The target is a DUF4279 domain-containing protein from Caryophanon tenue.

Target sequence: MAQTTLYAYLQFRGNDDFPLEVVTERLGIEPTTTWKVGDRVREIMPLERFYTSWEYKVAKRETRYVEDVLQPIYDLFSTKATMICALKEELQMDVHIALVMEVEQGDMPGFEVTAAYSQFLSSIGASLDVDMYIYPFEEREMDA

Starting nanobody, numbered sequentially along the chain: EVQLVESGGGLVQAGGSLRLSCVASGIGARLGFAAWYRQPPGNERDWVATIDRRYTKYADSVKGRFTVSRDNAKNTLYLQMNSLEPEDTATYYCWDYDTDIWGQGTLVTVSS

Computed backbone of the complex, before any changes:
């Protein structure tokens, strides 16, 4: 009974160690996840983060409507475009928004980038990156 | 229940190419943040490449010769290996961040 799910996030990222607390303080928005370049990804394997990240994620939802996960990002960040642009320049970081689709049972979401969302993306110089995972995947030996 | 299976390894002459695949099955293994590692015979496991959605990073020793890519429709991570050198001989493993699972490995032997 798996259902199509979506989630989305806004991420500031930089190659260098930038002060994550400055982003939080200036925006007045708490991130859902942060890391610094050089942080260990897992304790038992030698993999380190290769960039610094400040992320606000809209948690996964069972929906086919992309606005259910994109609108909360718009609501929080669209009035902060001037500050976001200042932060990007001061901290030498980029911003993007990611939309992740996990499609079940062929139940494909419709997808429209509204004029308002396009203006928002442009106002903060952000890309919208869409990842689609279409289930079921090919199975090795466990498919039967 | 979640498994990663590497394939595509084999014997190849120096200067040749191979394409490795890592196929994920089971709930949660998306390979969106994933890595390739290799273990040369008698040595420790070394990092080769990482993919984090559309961003990639490579070990200096493979930069320009290896390319990681992902096919979301098949839940498969690829490692294209070009201009292979004997020093690339190793068992190659993939790793998925969301599940913290390794595959069983695929052996690549590069003869001179």
């Amino acid at each position: 009974m798996a259902q199509t799910t979506l989630y989305a996030y806004l991420q500031f990222r930089g190659n260098d160690d930038f002060p994550l607390e400055v982003v939080t303080e200036r925006l007045g928005i708490e991130p859902t996840t942060t890391w610094k370049v050089g942080d260990r990804v897992r304790e038992i394997m030698p993999l380190e983060r290769f960039y610094t990240s400040w992320e606000y994620k809209v948690a996964k939802r069972e929906t086919r409507y992309v606005e259910d996960v994109l609108q909360p990002i718009y609501d929080l960040f669209s009035t902060k475009a001037t500050m976001i642009c200042a932060l990007k320049e001061e901290l030498q970081m980029d911003v993007h928004i990611a939309l992740v689709m996990e499609v079940e049972q062929g139940d494909m979401p419709g997808f429209e980038v509204t004029a308002a969302y396009s203006q928002f993306l442009s106002s903060i110089g952000a890309s919208l990156d869409v990842d689609m995972y279409i289930y079921p995947f090919e199975e090795r030996e466990m498919d039967a | 229940e979640v498994q990663l299976v590497e394939s595509g390894g084999g014997l190849v002459q120096a200067g040749g190419s191979l394409r490795l695949s890592c196929v994920a099955s089971g709930i949660g293994a998306r390979l969106g943040f994933a890595a390739w590692y290799r273990q040369p015979p008698g040595n420790e496991r070394d990092w080769v490449a990482t993919i984090d959605r559309r961003y990639t990073k490579y070990a200096d020793s493979v930069k320009g010769r290896f390319t990681v890519s992902r096919d979301n429709a098949k839940n498969t991570l690829y490692l294209q290996m070009n201009s292979l050198e004997p020093e690339d001989t190793a068992t190659y493993y993939c790793w998925d961040y969301d599940t913290d699972i390794w595959g069983q490995g695929t052996l690549v032997t590069v003869s001179s």

All structures and outcomes here are predictions from a structural model, plausible but untested by experiment.

## Design 1

Q: What does Y97F, in the binder's CDR3, do to the starting design?

A: The ranking is essentially unchanged, so the start remains the best design so far. Like tyrosine, F97 lies against the target's V41 and R42 and hydrogen-bonds to R42 through its backbone, although binder W95 loses touch with R42. The tyrosine hydroxyl appears dispensable.

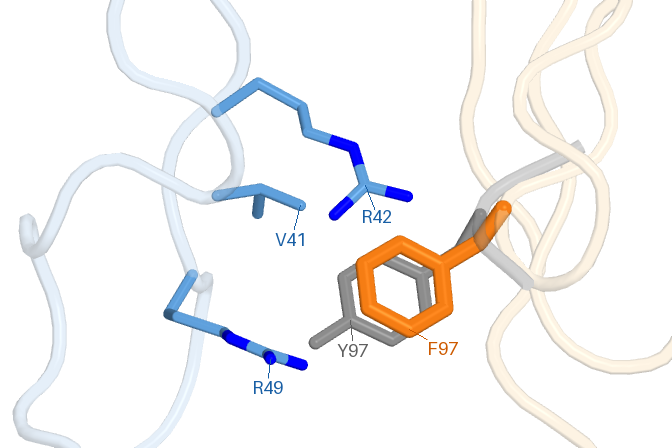
Y97F beside target V41, R42 and R49, with the old side chain in gray, the new one in orange and target residues in blue. These views use one predicted model apiece and draw its polar contacts as dashes; the text goes by what most predictions agree on, which may be fewer bonds.

## Design 2

Q: How does Y55R/Y97T, in CDR2 and CDR3, compare with the start?

A: It comes out level and is not kept. R55 retains tyrosine's contacts with target R13 and F50, reaches Y51, hydrogen-bonds to N15 and forms a salt bridge with D94, but brings positive charge near R13. The smaller T97 gives up the ring's packing against target V41 and R42 while keeping the backbone hydrogen bond. Gains and losses may cancel.

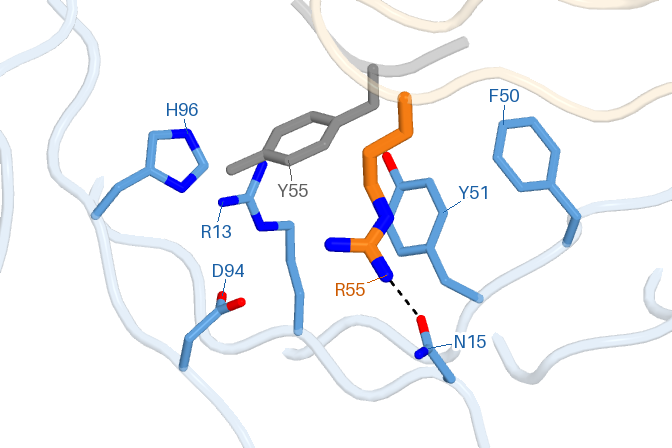
Y55R with target R13, N15, F50, Y51, D94 and H96.

## Design 3

Q: What follows from G28R/Y97R, in CDR1 and CDR3?

A: The pair is predicted to improve binding and becomes the best design so far. Where glycine made no lasting contact, R28 forms a salt bridge with target E104 and rests against Y135. R97 still touches target V41, but loses R42 and sits near the positive R49.

The pose also shifts: binder D52 pairs with target R49, and binder Y37 trades packing against target M45 for a hydrogen bond to its backbone. The new reach of R28 is a plausible source of the gain, but neither mutation is tested alone.

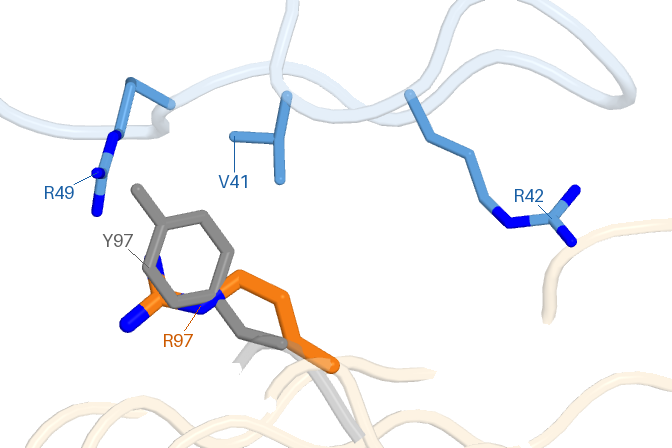
Y97R with target V41, R42 and R49.

## Design 4

Q: How does the binder respond to T56H in CDR2 with W95N/D100N in CDR3?

A: It ranks far lower, and the mutations are dropped. W95 lay against target R42 and L47, whereas the small, polar N95 holds no stable contact. N100 still touches R42 but cannot form aspartate's salt bridge, and position 56 only grazes target F50 either way. The binder's framework also loses contacts with target M45 and L47. Removing the large ring may undermine this hydrophobic patch, though the three effects cannot be separated.

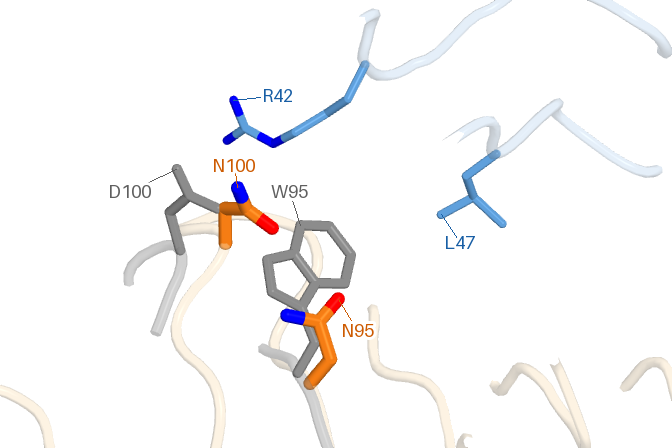
W95N and D100N with target R42 and L47.

## Design 5

Q: Where does Y55K/T56M, both in CDR2, rank?

A: It ranks higher and is carried forward. K55 keeps the contacts tyrosine now has with target R13, F50 and Y51, but loses those with H96, including a hydrogen bond, and places positive charge near R13. M56, like threonine, only brushes target F50. These contacts do not explain the gain.

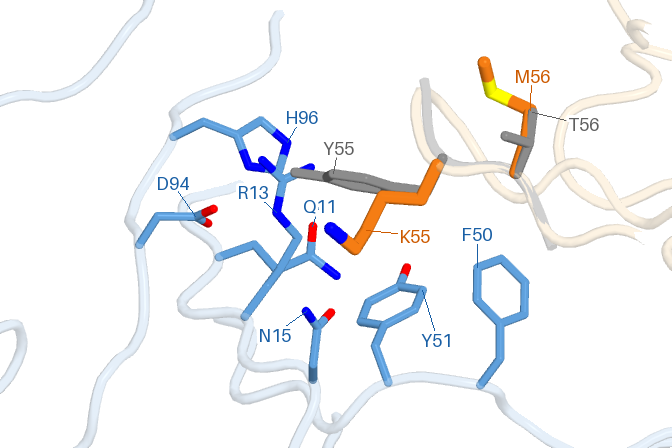
Y55K and T56M with target Q11, R13, N15, F50, Y51, D94 and H96.

## Design 6

Q: What happens with K57L, in CDR2?

A: The design is predicted to bind much worse, so K57 stays. Lysine lay against target F50, and with leucine the model cannot place the binder reliably. The long, flexible chain or its charged tip may matter in a way a branched hydrocarbon cannot match, but there is no trustworthy structure to show how.

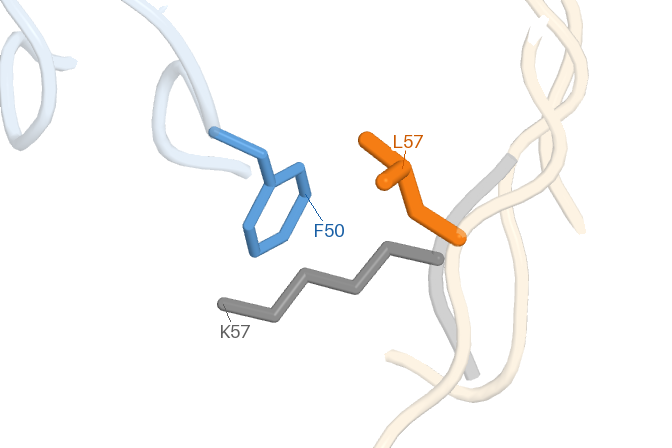
K57L beside target F50.

## Design 7

Q: How does F33A/R97M, in CDR1 and CDR3, fare?

A: It comes out far behind in the prediction and is set aside. F33 sat against target V41, L47 and R49, and alanine is too short to maintain any of this. M97 keeps target V41, removes the positive charge near R49 and regains the backbone hydrogen bond to R42. Since those changes look benign, the missing ring is the likelier cause, though it is not isolated here.

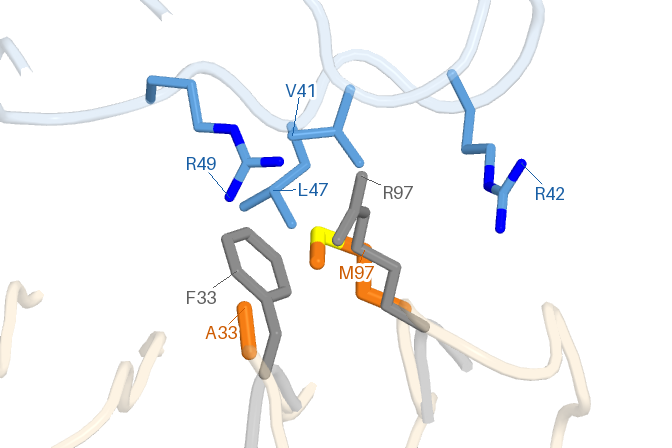
F33A and R97M with target V41, R42, L47 and R49.

## Design 8

Q: What is the effect of T50V, in CDR2?

A: It comes out ahead in the prediction and is now the best design so far. Threonine touched target F50, while valine touches both F50 and L47, and binder Y37 regains its packing against target M45. Valine is about the size of threonine, with a methyl replacing the hydroxyl, which probably suits these nonpolar neighbors better.

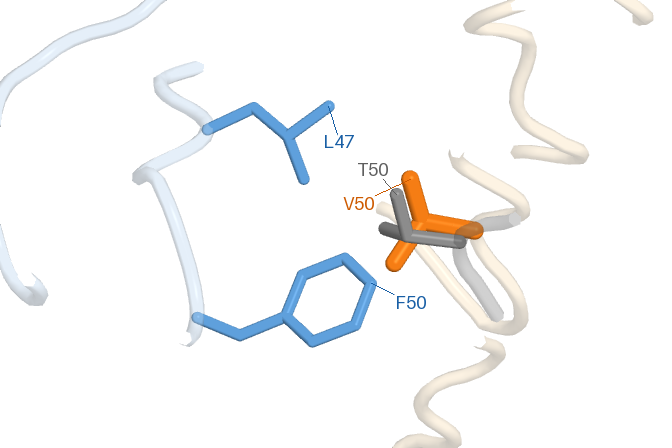
T50V with target L47 and F50.

## Design 9

Q: What do A29V/G32T in CDR1 and R54N in CDR2 do together?

A: They are predicted to improve binding, and all three are kept. N54 exchanges arginine's salt bridge with target D129 for a hydrogen bond to target R13. Position 29 remains without a lasting contact, and position 32 still only skims target Y133. Elsewhere, binder R28 loses a salt bridge with target E138, and binder R53 a hydrogen bond to target Y9. Less positive charge near R13 or a stiffer CDR1 might help, but the contacts offer no clear explanation.

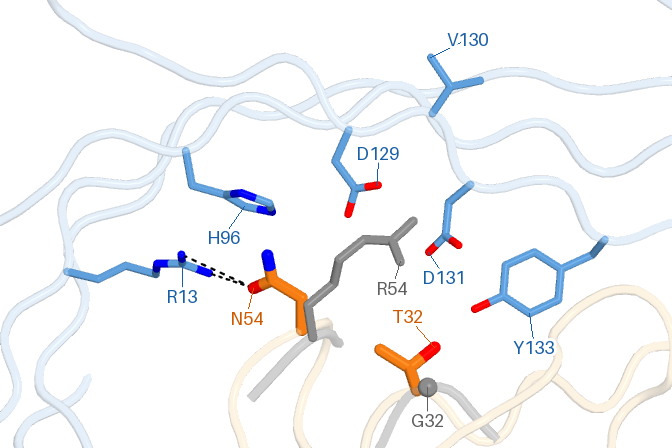
R54N and G32T with target R13, H96, D129, V130, D131 and Y133.

## Design 10

Q: How does D52S, in CDR2, compare with the best design so far?

A: It ranks much lower and is discarded. D52 forms a salt bridge with target R49, hydrogen-bonds to Y51 and nestles against F50 and Y51. With serine, the binder's placement becomes uncertain. Serine is shorter and uncharged, which suggests that the carboxylate anchors CDR2 to this target loop.

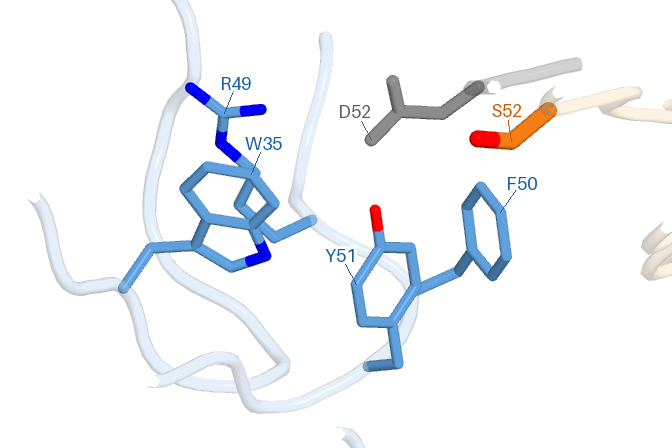
D52S with target W35, R49, F50 and Y51.

## Design 11

Q: What does the model make of F33H, in CDR1?

A: Predicted binding is strongly impaired, so F33 stays. Phenylalanine's contacts with target V41 and L47 disappear, and histidine makes no stable ones of its own. Binder Y37 also loses its packing against target M45, as does binder W95 against target L47. A smaller, polar ring seems unable to hold this nonpolar cluster together, consistent with the alanine in design 7.

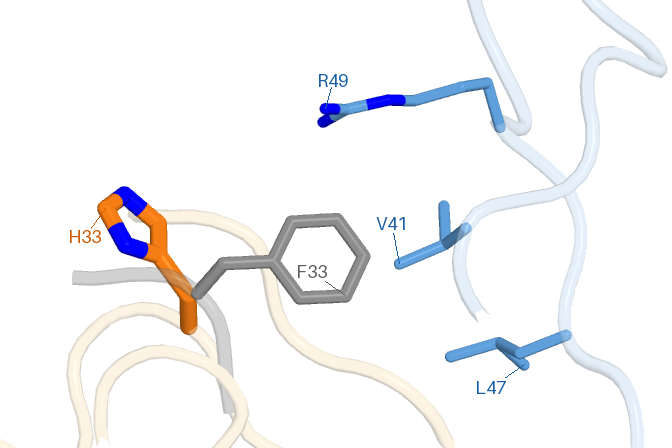
F33H with target V41, L47 and R49.

## Design 12

Q: What comes of D100Q, in CDR3?

A: The ranking hardly moves, and D100 is retained. The salt bridge with target R42 is lost and glutamine finds no lasting partner, while binder R28 regains its bridge with target E138. The R42 pairing therefore seems expendable, which makes W95N the stronger suspect in design 4.

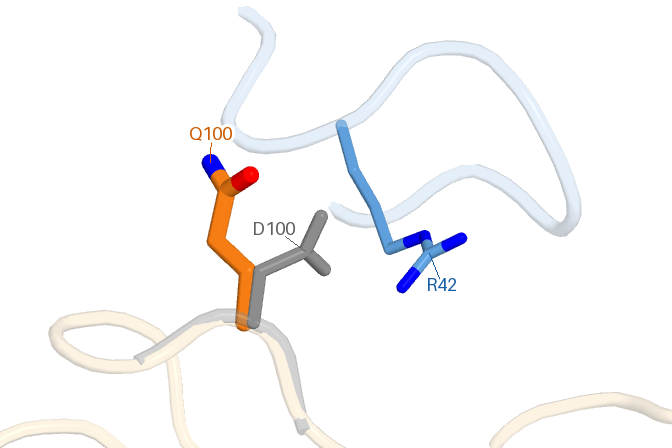
D100Q beside target R42.

## Design 13

Q: Where does F33Y/R53M, in CDR1 and CDR2, land?

A: It falls far behind in the prediction and is not adopted. Y33 preserves the contacts with target V41 and L47. M53 still lies against target Y9, but lacks the salt bridge that arginine now makes with target E55. The lost charge is the visible difference, although an added hydroxyl in the nonpolar patch around position 33 could also be costly.

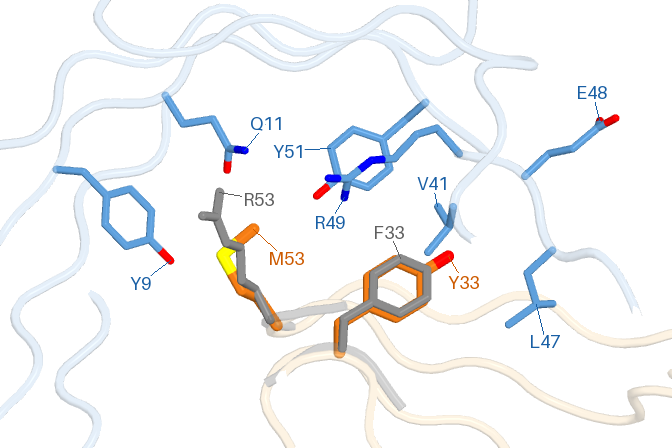
F33Y and R53M with target Y9, Q11, V41, L47, E48, R49 and Y51.

## Design 14

Q: What results from R53D/R97Y, in CDR2 and CDR3?

A: The design is predicted to bind far worse, and both arginines stay. D53 hydrogen-bonds to target Y9 and H96 and pairs with R13, but gives up the bridge to target E55 and puts negative charge near D129 and D131. Y97 recovers its original contacts with target R42, while binder Y37 and R45 lose contacts with target M45. Charge reversal beside an acidic patch is a plausible cause, but undoing a mutation from design 3 may contribute too.

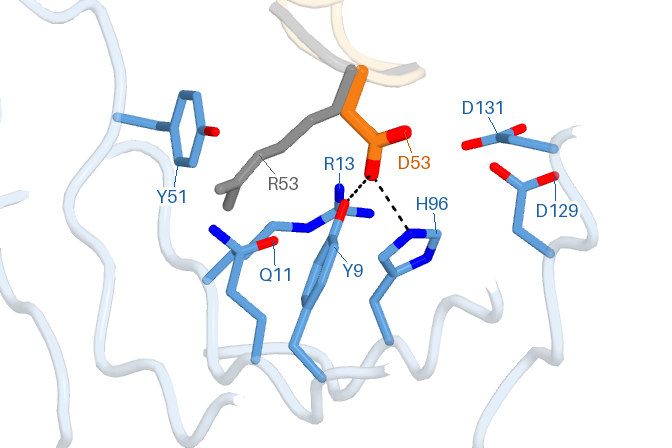
R53D with target Y9, Q11, R13, Y51, H96, D129 and D131.

## Design 15

Q: How does T32F/D52I, in CDR1 and CDR2, perform?

A: It ranks far lower and is dropped, with no dependable binding arrangement predicted. T32 made only glancing contact with target Y133, and a bulky ring might crowd that spot. Isoleucine can supply neither the salt bridge to target R49 nor the hydrogen bond to Y51. Losing D52 could be enough, as in design 10, so the effect of F32 remains unknown.

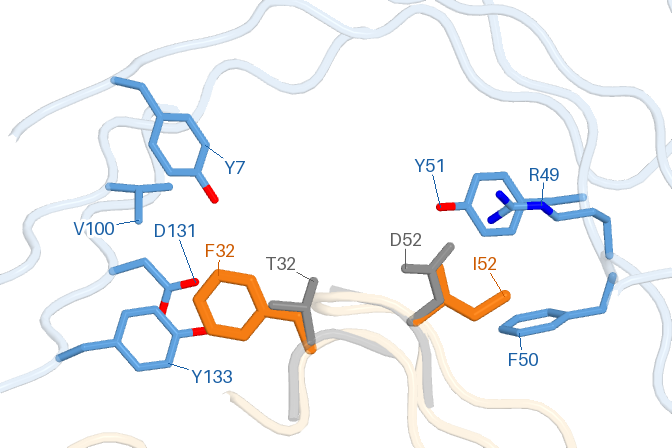
T32F and D52I laid onto the earlier design's pose, with target Y7, R49, F50, Y51, V100, D131 and Y133.

## What the target wants

The best overall is design 9, which carries G28R/A29V/G32T/T50V/R54N/Y55K/T56M/Y97R. It ranks far higher than the start, and its interface is predicted with confidence.

Final sequence: EVQLVESGGGLVQAGGSLRLSCVASGIRVRLTFAAWYRQPPGNERDWVAVIDRNKMKYADSVKGRFTVSRDNAKNTLYLQMNSLEPEDTATYYCWDRDTDIWGQGTLVTVSS

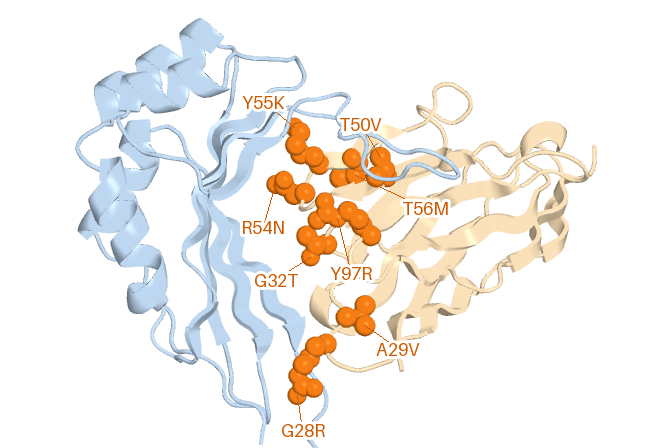
The whole final complex, with the target in pale blue, the binder in pale orange and side chains that differ from the start as orange spheres.

The predictions favor nonpolar side chains against the target loop bearing V41, M45, L47 and F50. On the binder, that means phenylalanine at 33, valine at 50 and probably tryptophan at 95, supported by framework Y37, W47 and W102.

Around this patch, they favor specific charged residues. Binder D52 pairs with target R49 and hydrogen-bonds to Y51, and binder K57 lies along target F50. Binder R53 meets target E55, while binder R28 and R30 meet target E104 and E102, although these arginines are never tested singly. Binder N54 and K55, both beside target R13, belong to successful combinations whose gains remain unexplained. There appears to be more freedom at binder 100, and at 97 in the starting pose.

The changes to avoid, on these predictions, are a small or polar residue at binder 33, removal of the carboxylate at 52 and leucine at 57, and probably also shrinking W95 or taking the positive charge from 53.